Designing a nanobody against a nematode elongation factor domain

The target is a translation elongation factor EFTu/EF1A C-terminal domain-containing protein from Strongyloidea: MALMSVSSKPLCCHRFVASLFLLSHSASHICVGFQATVCIGSVRQTAAIVDMDRPFLEQGKWATVMFELMSAPEHIRSGTPLILRQGRTKGMGEVINVIED

The starting nanobody is: QVQLVESGGGSVQAGGSLRLSCAASGNISGIFNMGWFRQGPGKEREGVASIFRRIGYAYYTDSVKGRFTISQDNAKNTIYLQMNSLKPEDTAMYFCAGTTNLRAIIRNPGDFDYWGRGTQVTVSS

Computed backbone of the complex, before any changes:
Amino acid sequence: MALMSVSSKPLCCHRFVASLFLLSHSASHICVGFQATVCIGSVRQTAAIVDMDRPFLEQGKWATVMFELMSAPEHIRSGTPLILRQGRTKGMGEVINVIED
Amino acid sequence: QVQLVESGGGSVQAGGSLRLSCAASGNISGIFNMGWFRQGPGKEREGVASIFRRIGYAYYTDSVKGRFTISQDNAKNTIYLQMNSLKPEDTAMYFCAGTTNLRAIIRNPGDFDYWGRGTQVTVSS
Repeated sequence: MALMSVSSKPLCCHRFVASLFLLSHSASHICVGFQATVCIGSVRQTAAIVDMDRPFLEQGKWATVMFELMSAPEHIRSGTPLILRQGRTKGMGEVINVIED
Repeated sequence: QVQLVESGGGSVQAGGSLRLSCAASGNISGIFNMGWFRQGPGKEREGVASIFRRIGYAYYTDSVKGRFTISQDNAKNTIYLQMNSLKPEDTAMYFCAGTTNLRAIIRNPGDFDYWGRGTQVTVSS
């Protein structure tokens, strides 16, 4: 097919996978169970790390992370930039895949 | 090295049930997601269901929601697919698959690294 895959569309989800770069953190690292506010376009909500492709994520490093939204499902599009903030903790990344509800 | 072995396939009348098993062996500690794909005659391989092993969360394609249930027994390194209310369109070779890639989803078979040889499911009308 000459036509490439169309752009990802927003999907209603509680869970999604993102890349995450830890910019700063008040402790030595973050791991599964960590909760923070994620900002994804107009979405702003607390999310928890429920899985990660490494045991710990340290400042200045990347991980692939599965997030679970703690309140309500949201419409999220793959490829959208992600900002993570909780107190002094800051991270940035991008939504890779959405696990549709 | 990872090996996946499916069992439980067979023939059944429409409306019937089957339970598939997939036993995993080898170095499976890095596998984040395991699931089932199927390929009907003349069709592309499509995702059916998967389970995120560490959190136990199951995901299903729309065509099987409410009829199929994926589960796991981590002590036996085995996943299962309980298939109820079977339809002729469920006829396919069913493959167990696994991946070390956390970003993998069942919509994309290319994201899965390990594959079983498959087990045939045939549903008569």

The target site lies mostly on strands, where hydrophobic Val17, Val50, Met52, Val65, Met66, Ile96 and Ile99 mix with Arg15, Asp51, Thr64 and Asn97. Loops add Val32 and Asp53. All structures and binding effects here are computed, not measured.

Numbering is sequential along each chain, with no antibody scheme. Mutations are always in the nanobody, whose binding loops are CDR1, CDR2 and CDR3. Each variant is made from and compared with the parent sequence, the best design so far. The starting nanobody has no reliable predicted position on the target.

1. What does F32Y/I55Y, placing tyrosines in CDR1 and CDR2, do? Prediction: The variant scores below the parent sequence. Neither design is placed reliably on the target, so contacts cannot explain the difference.

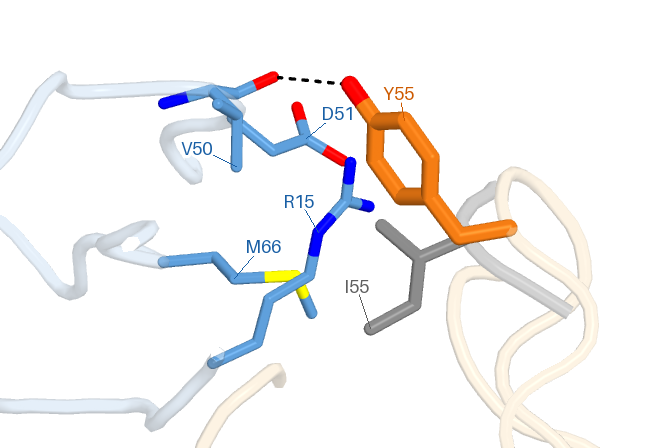
I55Y near target Arg15, Val50, Asp51 and Met66, with the old binder laid onto the new pose, the old side chain gray, the new one orange and target residues blue. These views use one predicted model apiece and draw its polar contacts as dashes; the text follows the consensus of the predictions, so the two can differ.

2. How does F32H fare on its own? Prediction: It is expected to be a weaker binder. Histidine puts a smaller, more polar ring in CDR1, but the binding mode remains too uncertain to show why that matters.

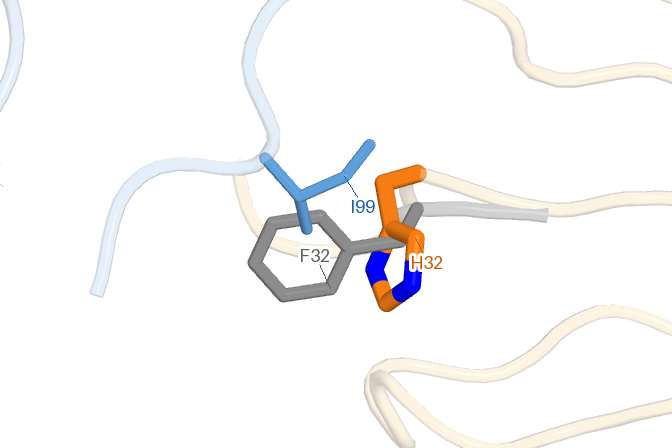
F32H near target Ile99, with the old binder laid onto the new pose.

3. What if CDR3 takes on aromatic rings through L102F/R103F/I105H? Prediction: These mutations are predicted to impair binding. The loop gains rigid bulk and loses arginine's charge, yet still finds no clear placement, leaving the cause open.

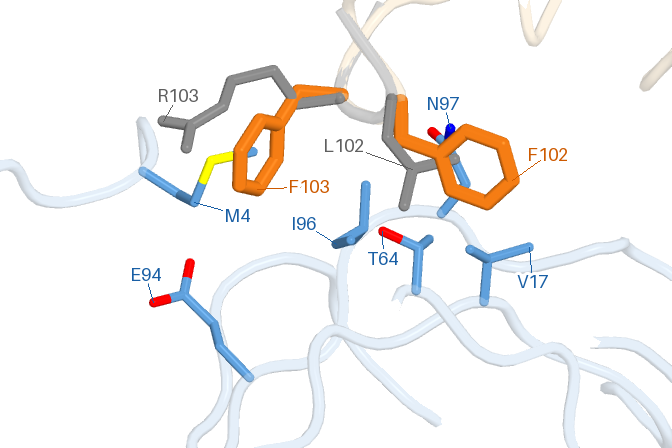
L102F/R103F near target Val17, Thr64, Ile96 and Asn97, with the old binder laid onto the new pose.

4. Does T99S, removing a methyl group in CDR3, matter? Prediction: It is predicted to improve binding and is carried forward. The nanobody now adopts a defined pose, although its Ser99 makes no consistent contact with the target. The effect is probably indirect: without threonine's branch, the loop may settle more easily into a shape that fits.

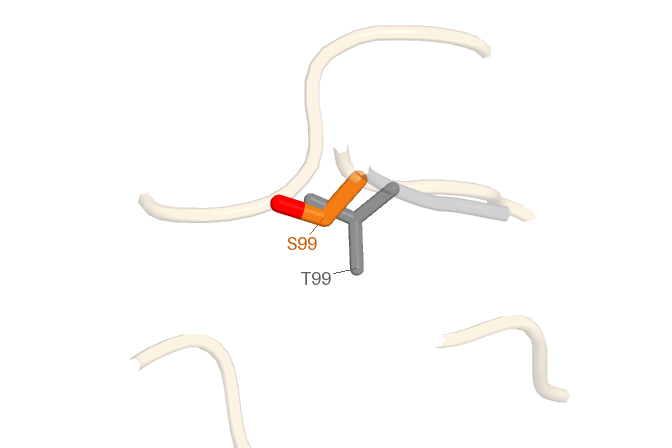
T99S, with no target residue close enough to be drawn.

5. What follows from F52Y/I55Y/R103I, spanning CDR2 and CDR3? Prediction: The variant scores far below the parent sequence. Beforehand, nanobody Phe52 rests against target Met66 and Ile99, and nanobody Ile55 against target Val50 and Met66. Nanobody Arg103 lies on target Ile96, with a backbone hydrogen bond to target Asn97. Afterward, no reliable pose remains. The tyrosines may be too bulky or polar for this hydrophobic patch, though no mutation is isolated.

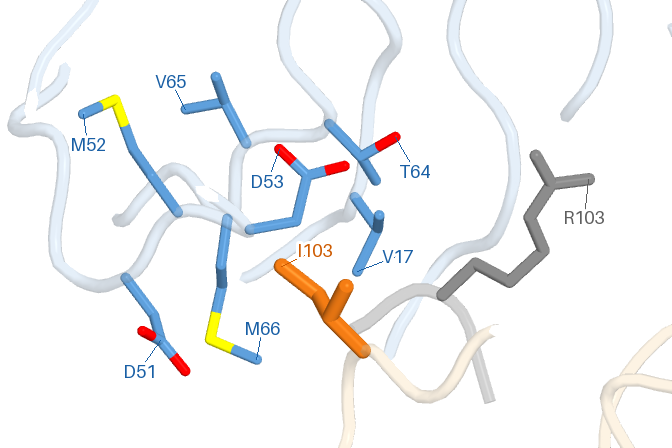
R103I with target Val17, Asp51, Met52, Thr64 and Met66.

6. What is the effect of a larger CDR1 ring, F32W? Prediction: It is predicted to destabilize the complex greatly. Nanobody Phe32 sits against target Asp53, whereas the tryptophan variant cannot be placed with confidence. Since this is the only mutation, it suggests that the space beside this target loop suits a phenyl ring better than an indole.

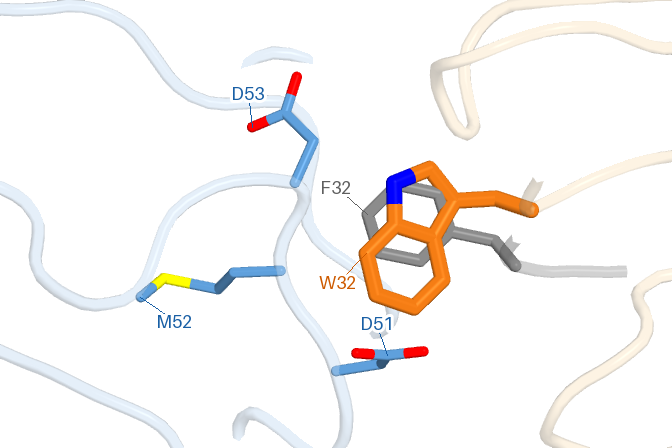
F32W beside target Asp51, Met52 and Asp53.

7. And the small polar side chains of F32T/D111S? Prediction: This is expected to be a much weaker binder. The defined pose disappears again. Nanobody Asp111, in CDR3, has no regular target contact to lose, so removing the ring that lies against target Asp53 is the likelier cause, although an effect on CDR3 shape is possible.

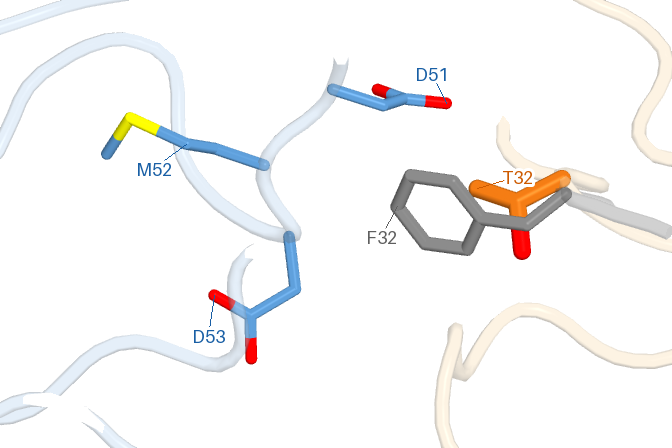
F32T beside target Asp51, Met52 and Asp53.

8. What happens when I55V/R103S shortens side chains in CDR2 and CDR3? Prediction: The variant scores far above the parent sequence and replaces it. Nanobody Val55 keeps isoleucine's packing with target Val50 and Met66 and adds Asp51. Nanobody Ser103 preserves the contact with target Ile96 and the backbone hydrogen bond to Asn97, so neither requires arginine. Nanobody Tyr57 also gains packing with target Met66 and a hydrogen bond to Glu68. Less bulk may let the loops seat more closely.

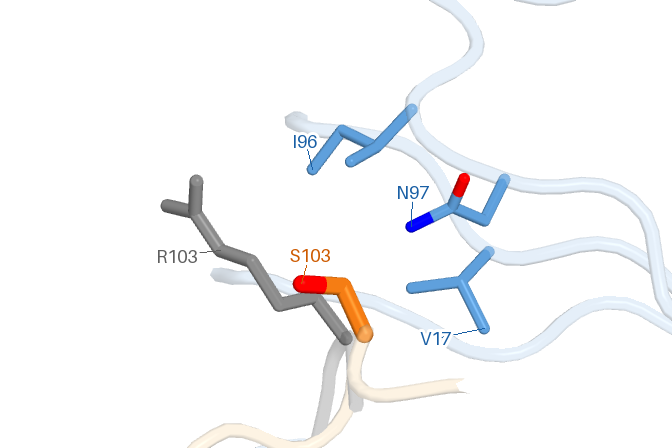
R103S with target Val17, Ile96 and Asn97.

9. How do the longer CDR3 side chains of S103M/D111E compare? Prediction: They are predicted to impair binding. Nanobody Met103 only repeats serine's contacts with target Ile96 and Asn97, while nanobody Glu111 just grazes that asparagine. The added length may cost flexibility on binding while buying little packing.

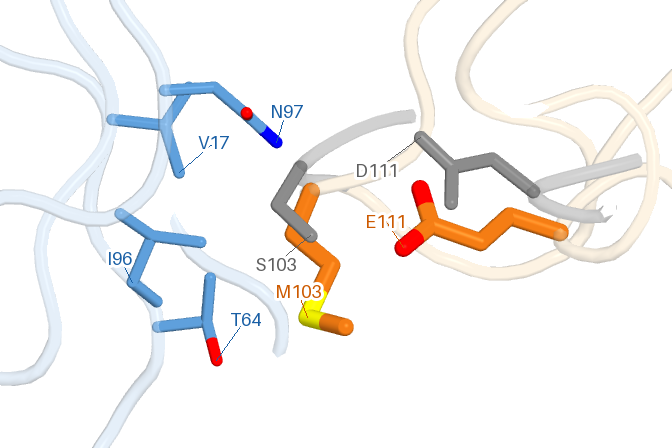
S103M/D111E with target Val17, Thr64, Ile96 and Asn97.

10. Where does F52H/S103T stand? Prediction: It scores far below the parent sequence. Nanobody His52 still touches target Met66, but gives up Ile99 to pack against and hydrogen bond with Asp51. Nanobody Thr103 keeps serine's contacts. This points tentatively to position 52, where a polar bond may not repay the lost hydrophobic cover.

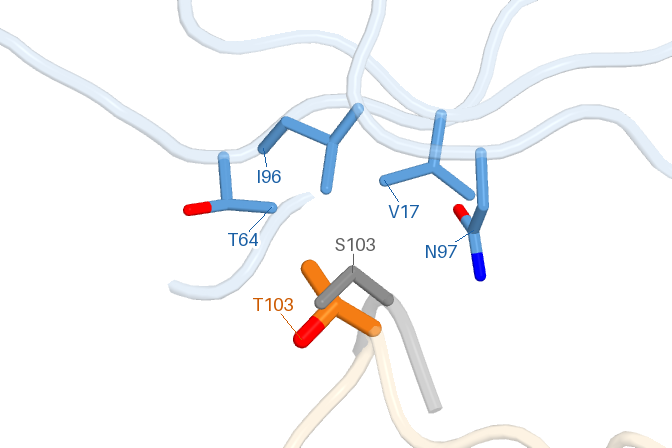
S103T with target Val17, Thr64, Ile96 and Asn97.

11. What comes of F52G/S103N? Prediction: The pair is predicted to destabilize the complex severely. Glycine removes the CDR2 ring that covers target Met66 and Ile99, and no dependable pose survives. A cavity and a looser loop are plausible reasons, but nanobody Asn103 may contribute too.

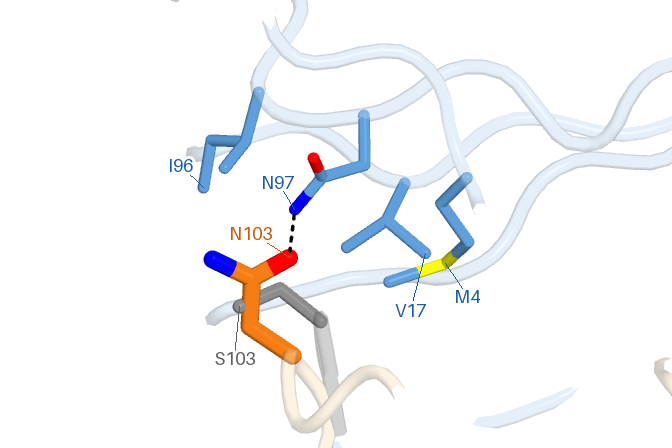
S103N with target Met4, Val17, Ile96 and Asn97.

12. What does R54N, removing a CDR2 charge, change? Prediction: It scores about level with the parent sequence, which is retained. Nanobody Arg54 forms a salt bridge with target Asp51 and a hydrogen bond to the backbone of target Met52. Asparagine loses these but still packs against that aspartate and hydrogen bonds to it, so the charge appears dispensable.

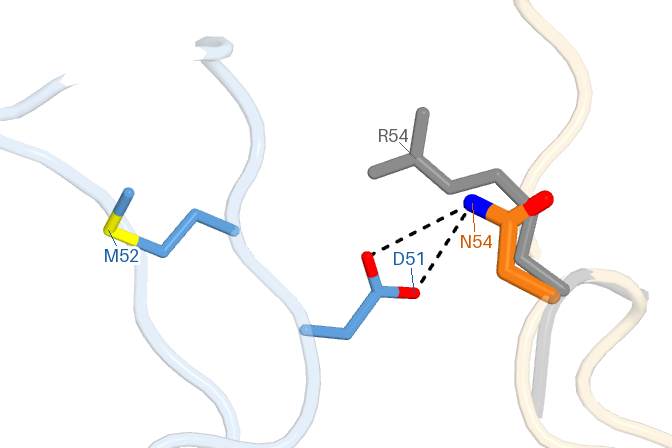
R54N beside target Asp51 and Met52.

13. How does CDR3 respond to S103R/I105N/N108K? Prediction: A weaker binder is expected. Nanobody Arg103 matches serine's contacts, and nanobody Asn105 adds a hydrogen bond to isoleucine's packing on target Asn97. However, nanobody position 108 loses its faint touch on that residue, and nanobody Leu102 leaves target Met66. The loop may shift at the expense of hydrophobic packing.

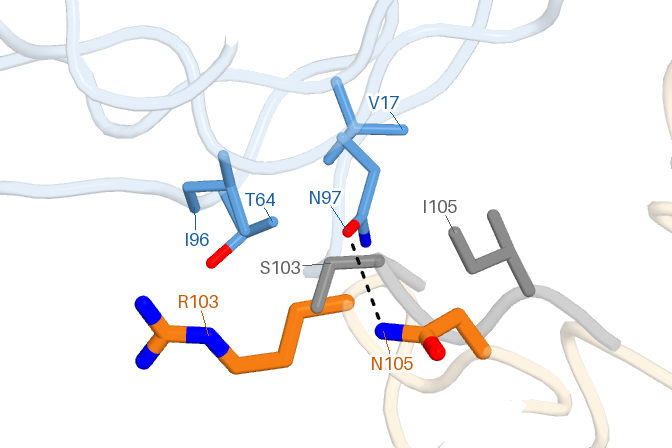
S103R/I105N with target Val17, Thr64, Ile96 and Asn97.

14. What about Y57S/Y59S/R107D, trimming CDR2 and reversing a CDR3 charge? Prediction: The set is predicted to stabilize the complex and is carried forward. Nanobody position 57 trades packing on target Arg15 and Met66, and its bond to Glu68, for a hydrogen bond to Arg15 and packing on Ile99. The backbone of nanobody Val55 now also bonds to target Arg15. Nanobody position 59 stays marginal, brushing target Ile99 instead of Glu100. Nanobody Asp107 loses arginine's salt bridge to target Glu100 and its bond to the backbone of target Val98. A better CDR2 fit may outweigh those losses.

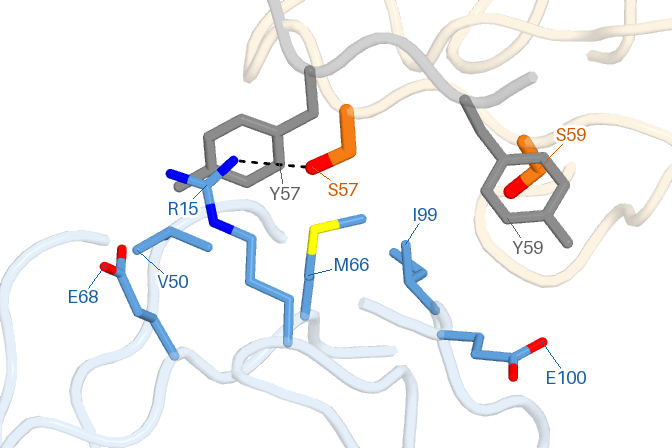
Y57S/Y59S with target Arg15, Met66, Glu68, Ile99 and Glu100.

15. What results from S57Y/S103R/D107S, which restores two earlier residues? Prediction: The variant scores below the parent sequence. Nanobody Tyr57 recovers its former contacts, but the hydrogen bonds from nanobody positions 55 and 57 to target Arg15 vanish. Nanobody Asp62 also comes near target Glu100, a like charge. Contacts at the other mutated positions are unchanged, suggesting that the cost arises around CDR2.

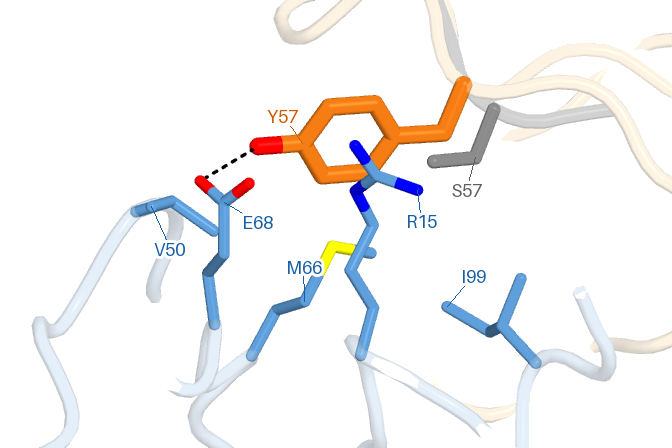
S57Y with target Arg15, Val50, Met66, Glu68 and Ile99.

16. How does N33L/R54K, in CDR1 and CDR2, turn out? Prediction: It is expected to be a stronger binder and becomes the parent sequence. Nanobody Lys54 still lies against target Asp51, without arginine's salt bridge or its bond to target Met52. Nanobody Leu33, like the asparagine before it, has no persistent target contact, while nanobody Val55 gains packing on target Arg15. These contacts explain little of the gain, which may reflect loop shape.

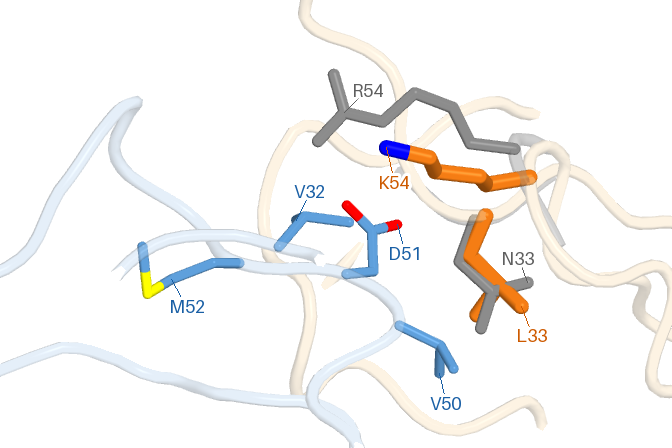
N33L/R54K with target Val32, Val50, Asp51 and Met52.

17. What do the conservative swaps V55I/S57A/I105V bring? Prediction: They are predicted to impair binding. Nanobody Ile55 keeps valine's packing partners but loses the backbone hydrogen bond to target Arg15. Nanobody Ala57, lacking serine's hydroxyl, only skims target Arg15 and Ile99. Nanobody Val105 stays on target Asn97, and nanobody Leu102 regains target Met66, apparently too little to offset the lost hydrogen bonds.

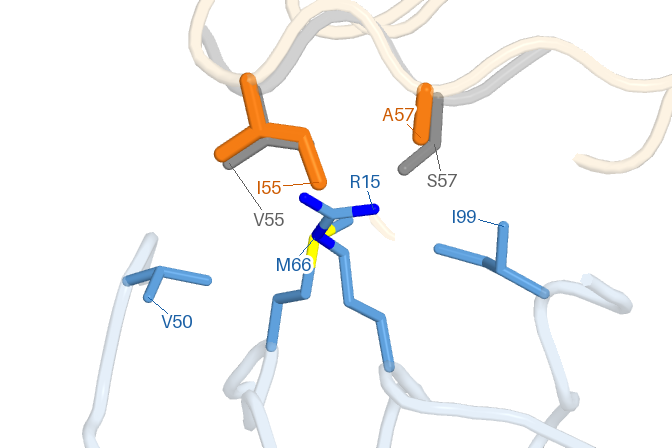
V55I/S57A with target Arg15, Val50, Met66 and Ile99.

The best design is variant 16, which carries N33L/R54K/I55V/Y57S/Y59S/T99S/R103S/R107D. Its interface is confidently modelled, and it is expected to be a much stronger binder than the starting nanobody.

Its sequence is: QVQLVESGGGSVQAGGSLRLSCAASGNISGIFLMGWFRQGPGKEREGVASIFRKVGSASYTDSVKGRFTISQDNAKNTIYLQMNSLKPEDTAMYFCAGSTNLSAIIDNPGDFDYWGRGTQVTVSS

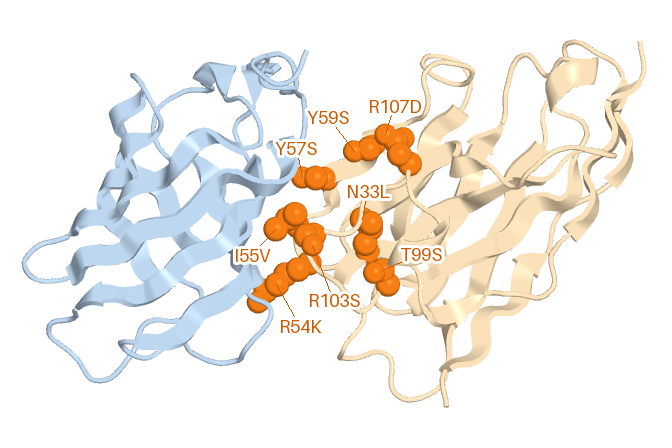
The whole final complex, with the target pale blue, the nanobody pale orange and side chains that differ from the start as orange spheres.

What does this target want from a binder? The predictions favor phenylalanine at nanobody position 32, against target Asp51, Met52 and Asp53, and at position 52, over target Met66 and Ile99. In CDR3, aliphatic Leu102 covers target Asp51, Met52, Thor64 and Val65, while nanobody Ile105 rests on target Asn97.

Around these, they favor small side chains. Nanobody Val55 and Ser57 hydrogen bond to target Arg15 while packing on the hydrophobic patch, and nanobody Ser103 meets target Ile96 with a backbone bond to Asn97. Nanobody position 54 contacts target Asp51 but seems not to need a salt bridge. Nanobody Ser99 is favored despite having no steady target contact.

The predictions argue against replacing either phenylalanine, enlarging nanobody positions 55 or 103, or giving up the hydrogen bonds to target Arg15. Single mutations support the lessons at positions 32, 54 and 99. The others are inferred from combined mutations and are less certain.